# Reading a nanobody interface, one substitution at a time

A proline in a surface loop is the landmark of this site on a glutaredoxin domain-containing protein from Triparma. The site also includes strands and helices that mix hydrophobic side chains with glutamates. Our binder is a 115-residue nanobody.

Target sequence: MSSRTNRILLLVSENGGSTSAQQGNTRRCTDLLAAKKVCYTTVDGADVSQKSVRDRLFGISGVRGNYPQMFVMVEGSMEKVEFLGSWEKIEEMNELNDLPEEVLTKNPELVTLDMVFNECESTEK

Starting nanobody: QLQLVESGGGLVQAGGSMRLSCAASRNTDDYWVGWHRQAPGKQRELVAKIKGVLTIRADSVKGRFTISRDNTKNTVYLQMNSLKVEDTAVYYCAAWNSAENRSYWGQGTQVTVSS

Computed backbone of the complex, before any changes:
């Protein structure tokens, strides 16, 4: 059974349609992905050529005009995409990584960001 | 109320395979549904979870266990291959989503792997 076959898809906006705070959150998100050595693909919500993909992603998340949004492409497939969260949710999941193992064991509802990333393609060989 | 019922446990020889089922009383596509296990004298641990098509597995079972779902039967499966004596435990199905902020647990099913 193969592991680390998923790919992170990050919905961003380079010009127009995002605030300075959202641009800052996008930088924090890409810095986080780089620090965790996780491969990702971006979709630019301001790029007209990507409008149909953007609109589909908004439909999946139910969130419009809030950047960044992180998705998981299961097995790298645009046919199997799950919404992981906007920056606030991603930051919360990242903070859960710091919880002691015994706390995570006792609270099975918790999903840490590392649990998700451990199924994703890594920039490490 | 969401009810979860596990089935499929039993005795199996090391190297063998077994499939556990977790039948839910209603659709769980918006839930993280997963399996946890507890061996005697040990802490309960995550085995695998699924939400929609997204799966997460503990490192100890990667390459051997696969979680999947059949939404037409409201059922989540755990396919366990290449079983080891160390996999012996009670396996519990659990479900959670943030909208309800509530965890649901099954009663567990025993898996015993003999050498």

Residues are numbered sequentially along each chain, not by an antibody scheme. All structures and binding effects here are computed, and none is measured. Each round alters the parent sequence, meaning the best design so far, and a substitution carries forward only where stated.

## Round 1: G52K

Problem: The binder's Gly52, in CDR2, grazes target Glu82. Would G52K be a step backward?

Solution: No, the prediction is more like standing still. Lysine rests against Glu82, while binder Lys62 loses a hydrogen bond to target Asn118, perhaps cancelling any gain.

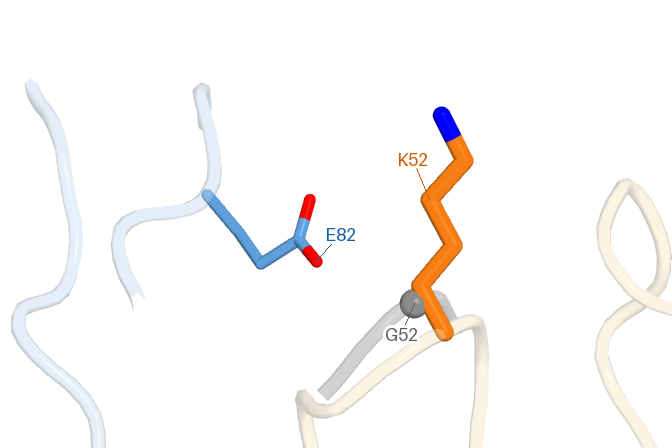
G52K beside target Glu82, with the old side chain gray, the new one orange and target residues blue. Each close-up shows one of several predicted models, with close polar atoms joined by dashes; only those that persist from model to model count as bonds in the text.

## Round 2: K51R

Problem: Binder Lys51, also in CDR2, only brushes target Glu82. Indicate whether K51R raises, lowers or preserves predicted binding.

Solution: It raises it, and K51R joins the parent sequence. Arginine hydrogen-bonds to the backbone of target Phe83, probably helped by its long reach and broad, flat set of donors.

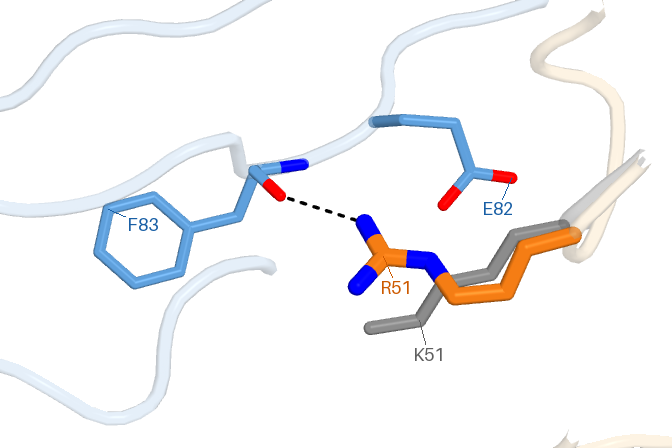
K51R with target Glu82 and Phe83.

## Round 3: W32M

Problem: In CDR1, binder Trp32 lies against target Val111. Explain what W32M does to binding.

Solution: It leaves predicted binding about unchanged. Methionine meets target Glu109 as well as Val111, although binder Arg51 loses its bond to target Phe83. A long, flexible hydrophobic chain can apparently stand in for the rings.

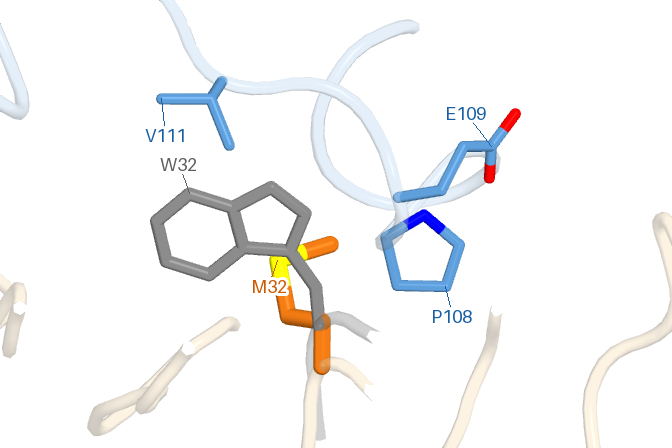
W32M with target Pro108, Glu109 and Val111.

## Round 4: A94K

Problem: Binder Ala94, in CDR3, makes no lasting contact with the target. I'm curious: does A94K leave the target bound more firmly than the parent sequence does?

Solution: No, far less firmly, by prediction. The variant cannot be placed reliably on the target, so its contacts are unknown. A long, charged side chain may not fit near the target's Pro108 loop.

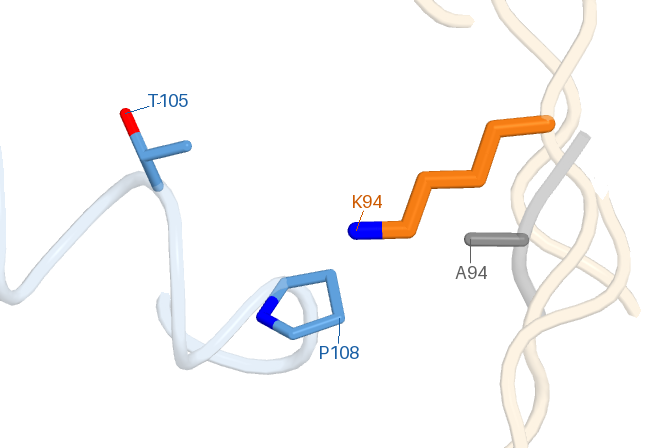
A94K with target Thr105 and Pro108.

## Round 5: L54V

Problem: Binder Leu54, in CDR2, nestles against target Val72 and Glu82. Does the nanobody bind better with L54V?

Solution: No, modelled binding is far worse. Valine keeps both partners, but binder Val53 loses its packing and backbone hydrogen bond with Glu82. The shorter, beta-branched side chain may disturb the fit along the target strand, and new polar contacts elsewhere, including salt bridges, do not compensate.

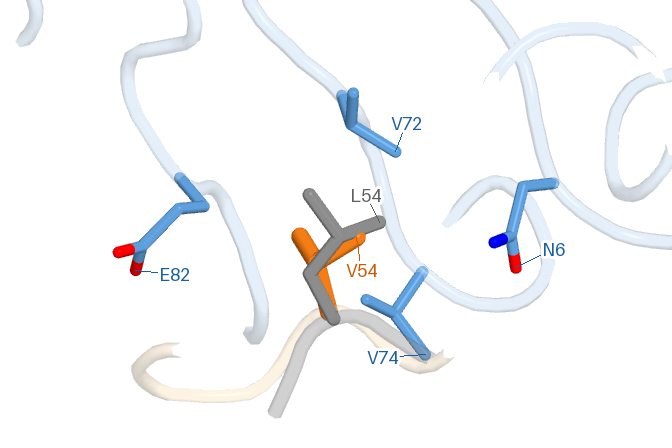
L54V with target Val72, Val74 and Glu82.

## Round 6: W32F

Problem: Phenylalanine offers a smaller ring where binder Trp32 meets target Val111. Does the W32F variant enhance binding?

Solution: No, it reduces predicted binding. Phenylalanine still touches Val111, but the binder's framework Leu46 loses contact with target Met115. The shorter, rigid side chain may shift how the nanobody sits, where flexible methionine can adapt.

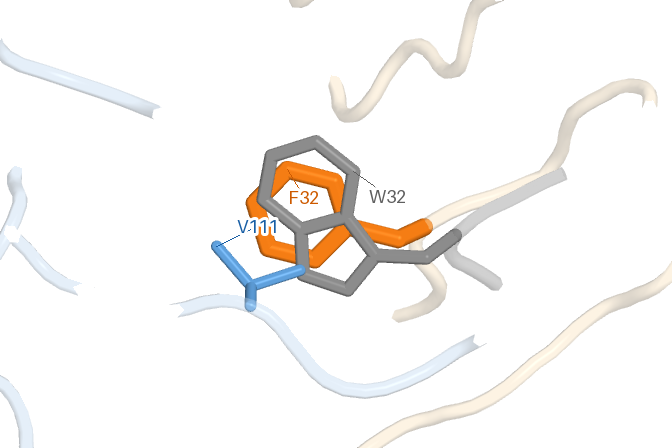
W32F with target Val111.

## Round 7: T55A

Problem: Binder Thr55, in CDR2, just skims target Glu119. Would T55A be a step backward?

Solution: No, it is a predicted step forward, and T55A enters the parent sequence. Alanine has only glancing contact with target Asn6 and Glu119, and binder Arg51 loses its bond to target Phe83. The contacts do not explain the gain.

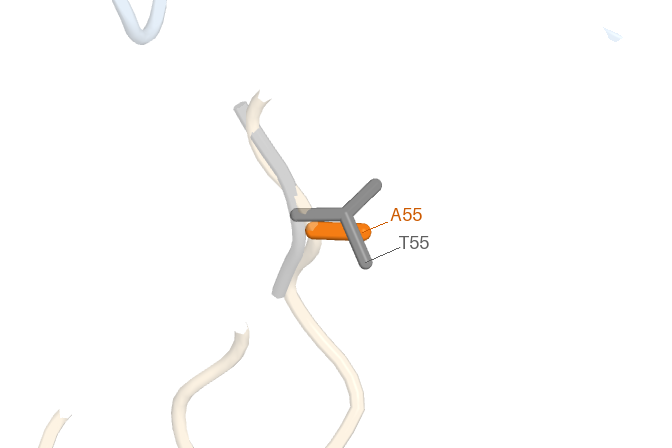
T55A, with no target residue near enough to draw.

## Round 8: G52K

Problem: With T55A in place, binder Gly52 still grazes target Glu82. Indicate whether G52K now raises, lowers or preserves binding.

Solution: It roughly preserves computed binding. Lysine hardly engages Glu82. Binder Leu54 gains a backbone hydrogen bond to that glutamate and contact with target Val116, while binder Val53 stops resting against Glu82, apparently an even trade.

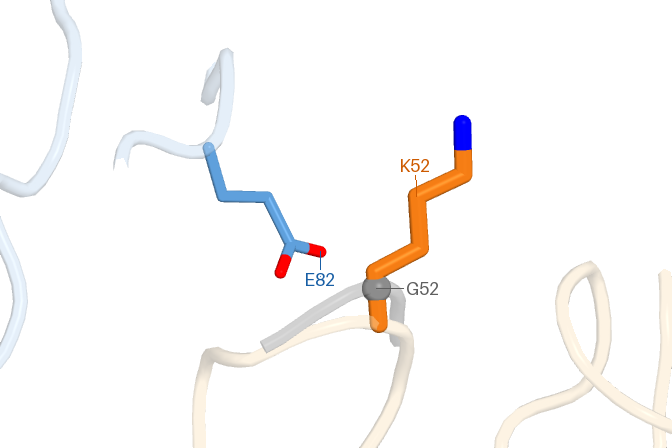
G52K with target Glu82.

## Round 9: L54H

Problem: Binder Leu54 now sits against target Val72, Val74 and Glu82. Explain what L54H does to binding.

Solution: It greatly impairs predicted binding. Histidine contacts target Val72, Glu82 and Val116, but not Val74. A polar ring probably suits these valines poorly; taken with L54V, this suggests that both leucine's shape and its hydrophobicity matter.

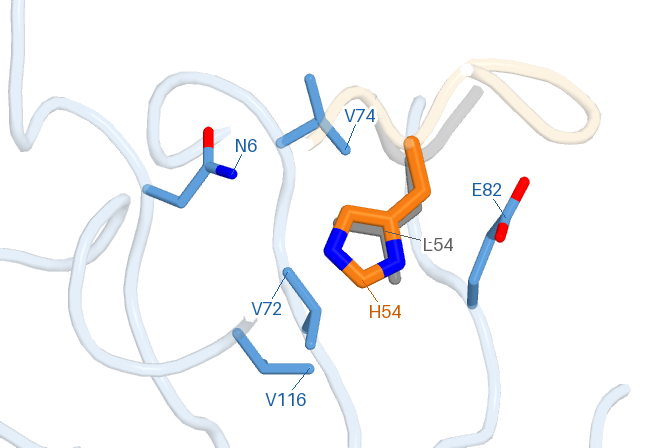
L54H with target Val72, Val74, Glu82 and Val116.

## Round 10: K49Q

Problem: Binder Lys49, in CDR2, hydrogen-bonds to the backbone of target Pro108 and Leu110. I'd appreciate your insight: does K49Q leave the target bound more firmly?

Solution: No, less firmly in the model. Glutamine makes neither bond and only brushes target Pro108 and Val111. It likely lacks the reach and positive charge that suit lysine to the loop's carbonyl oxygens.

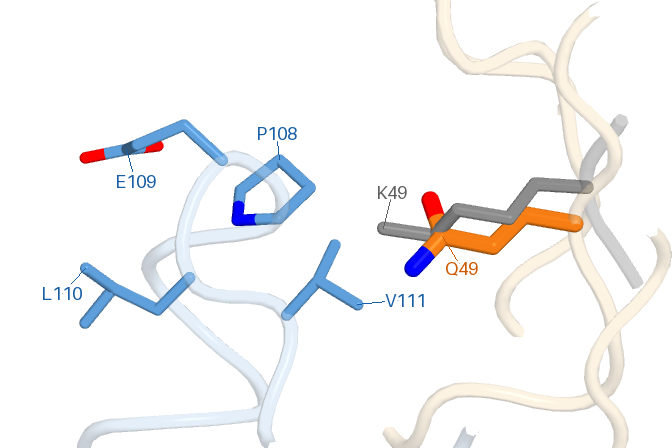
K49Q with target Pro108, Glu109, Leu110 and Val111.

## Round 11: R51H

Problem: In the current parent sequence, binder Arg51 has only faint contact with target Glu82. Does the nanobody bind better with R51H?

Solution: No, it is expected to bind about the same. Histidine hydrogen-bonds to Glu82, while binder Val53 loses its packing there. Another flat hydrogen-bond donor seems an adequate replacement.

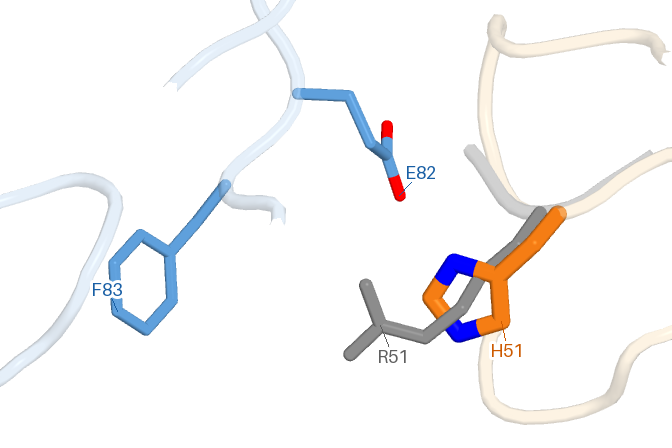
R51H with target Glu82 and Phe83.

## Round 12: I56R

Problem: Binder Ile56, in CDR2, leans on Met115 in a target helix. Does the I56R variant enhance binding?

Solution: No, it sharply reduces predicted binding. No trustworthy arrangement of the complex emerges. A plausible cause is that arginine forces a bulky, charged group against a hydrophobic patch.

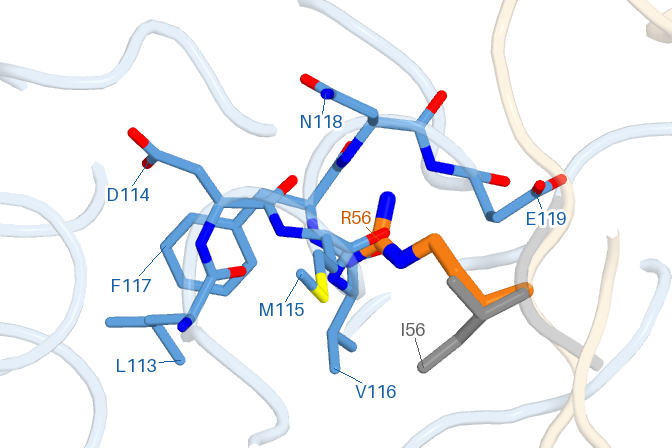
I56R laid onto the parent's pose, with target residues including Met115, Val116 and Glu119.

## Round 13: R51I

Problem: Isoleucine puts a branched hydrocarbon where binder Arg51 skims target Glu82. Would R51I be a step backward?

Solution: Yes, predicted binding worsens. Isoleucine also skims Glu82, so the contacts give no clear reason. Comparing it with lysine, arginine and histidine suggests a preference for flat, polar groups here.

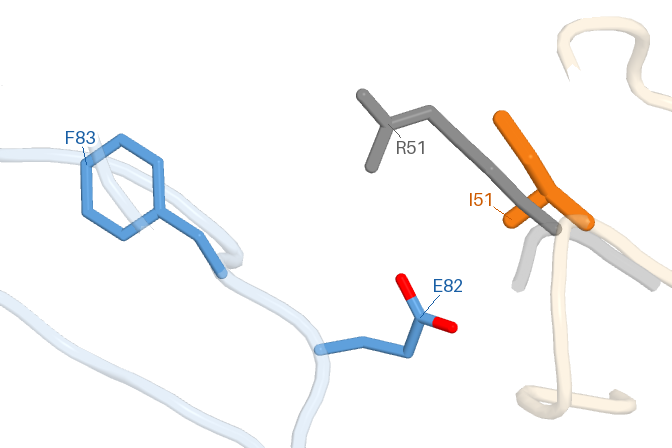
R51I with target Glu82 and Phe83.

## Round 14: K49A

Problem: Alanine removes the amine that links binder Lys49 to the target backbone at Pro108 and Leu110. Indicate whether K49A raises, lowers or preserves binding.

Solution: It lowers computed binding. Alanine makes no consistent contact. Binder Arg51 regains its bond to target Phe83, and binder Ile56 reaches target Val116 and Glu119, but these seem unable to replace the bonds to the loop.

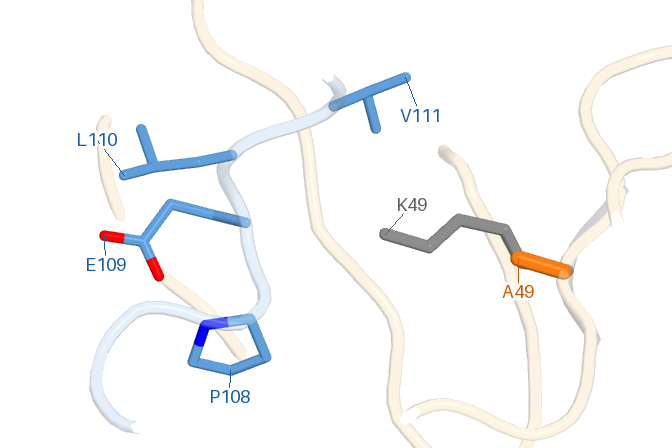
K49A with target Pro108, Glu109, Leu110 and Val111.

## Round 15: S103Y

Problem: Binder Ser103, in CDR3, has no regular partner on the target. Explain what S103Y does to binding.

Solution: It leaves modelled binding essentially unchanged. Tyrosine lies against target Pro108 and Glu109 and hydrogen-bonds to the latter's backbone. The cost of ordering the ring and shedding water may offset these additions.

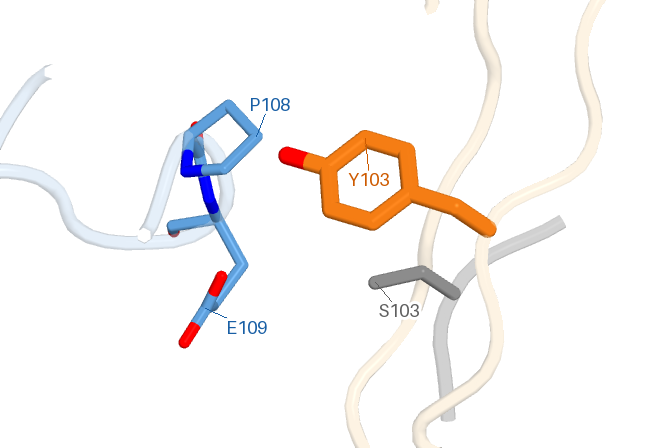
S103Y with target Pro108 and Glu109.

## Round 16: K49F

Problem: An aromatic ring replaces binder Lys49, the hydrogen-bond partner of target Pro108 and Leu110. I wonder, does K49F hold the target more firmly than the parent sequence does?

Solution: No, the predicted hold is far weaker. Phenylalanine finds no stable contact, although binder Arg51 again bonds to target Phe83. The ring cannot donate hydrogen bonds, and its bulk may add a penalty that alanine and glutamine avoid.

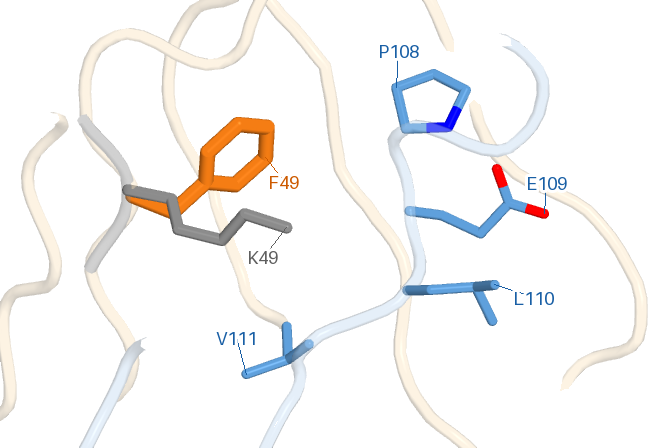
K49F with target Pro108, Glu109, Leu110 and Val111.

## Round 17: W32S

Problem: Small, polar serine replaces binder Trp32, which covers target Val111. Does the W32S variant enhance binding?

Solution: No, it reduces expected binding. Serine loses touch with the target, though binder Leu54 picks up target Val116. Together, the variants at position 32 suggest that Val111 needs a hydrophobic partner with enough reach.

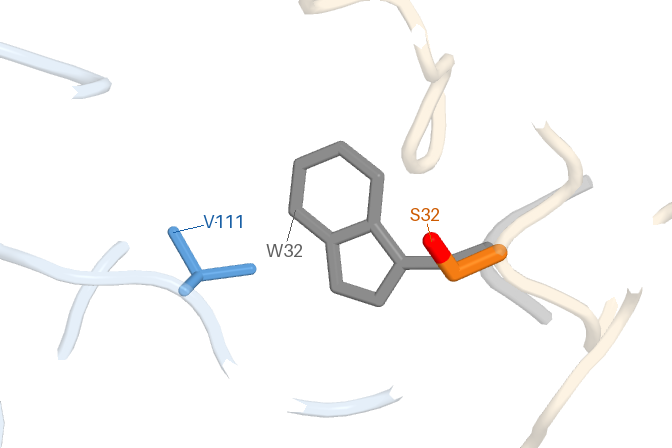
W32S with target Val111.

## Round 18: V53G

Problem: Binder Val53, in CDR2, contacts target Val74, Lys80 and Glu82, and its backbone hydrogen-bonds to Glu82. Does the nanobody bind better with V53G?

Solution: No, about the same, by prediction. Glycine gives up the packing but keeps the hydrogen bond, suggesting that the backbone does the useful work here.

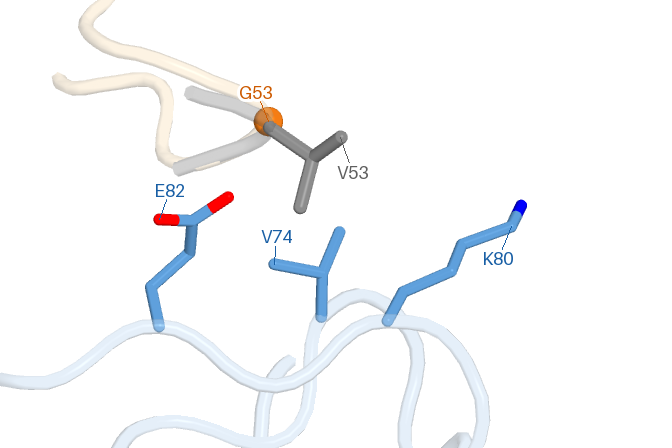
V53G with target Val74, Lys80 and Glu82.

## Round 19: W96P

Problem: Binder Trp96, in CDR3, rests against target Glu109. Would W96P be a step backward?

Solution: No, it is a computed step forward, and W96P is kept. Proline still meets Glu109. Binder Arg44 now contacts target Thr105, binder Lys49 settles against target Pro108, and binder Arg51 recovers its bond to target Phe83. A compact residue that stiffens CDR3 may let the nanobody sit more snugly.

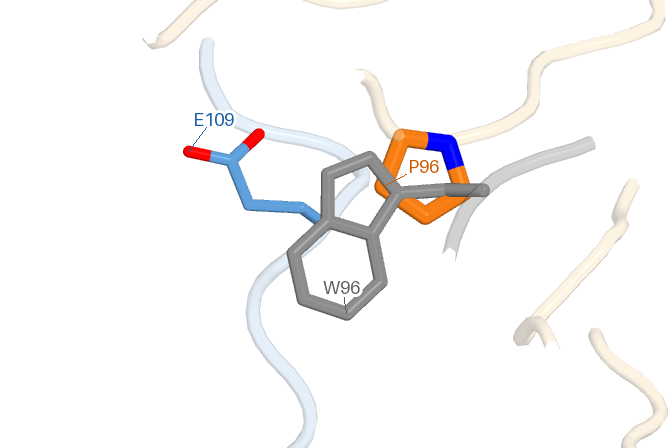
W96P with target Glu109.

## The resulting nanobody

The best design overall is K51R+T55A+W96P, predicted to bind far better than the starting nanobody, with a confidently modelled interface.

Final sequence: QLQLVESGGGLVQAGGSMRLSCAASRNTDDYWVGWHRQAPGKQRELVAKIRGVLAIRADSVKGRFTISRDNTKNTVYLQMNSLKVEDTAVYYCAAPNSAENRSYWGQGTQVTVSS

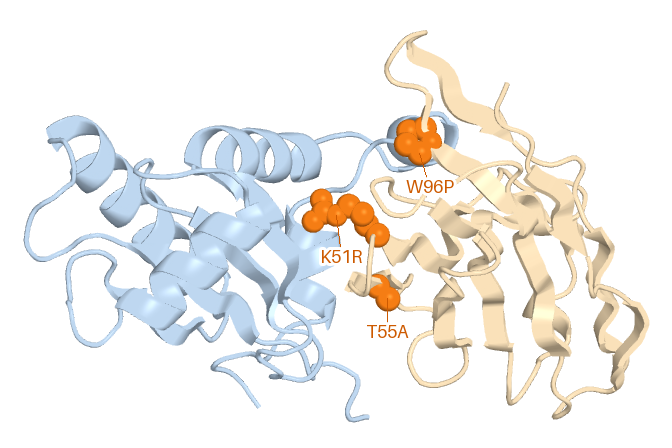
The final complex, with the target pale blue, the binder pale orange and the side chains of K51R+T55A+W96P as orange spheres.

## What this target wants

The predictions favor an interface carried by the binder's CDR2: Lys49 donating hydrogen bonds to the target's Pro108 loop, Leu54 fitting the valines beside target Glu82, and hydrophobic Ile56 on target Met115. In support, they favor tryptophan or methionine at binder position 32, arginine or histidine at 51, alanine at 55 and 94, and proline at 96. Binder positions 52, 53 and 103 tolerate the substitutions tried.

The largest predicted losses come from long, positively charged side chains at binder positions 56 and 94, phenylalanine at 49, and valine or histidine at 54. The predictions also argue against glutamine or alanine at 49, isoleucine at 51, and phenylalanine or serine at 32. Added contacts alone are a poor guide: modelled binding seems to depend more on matching each side chain's shape and chemistry to the surface it faces.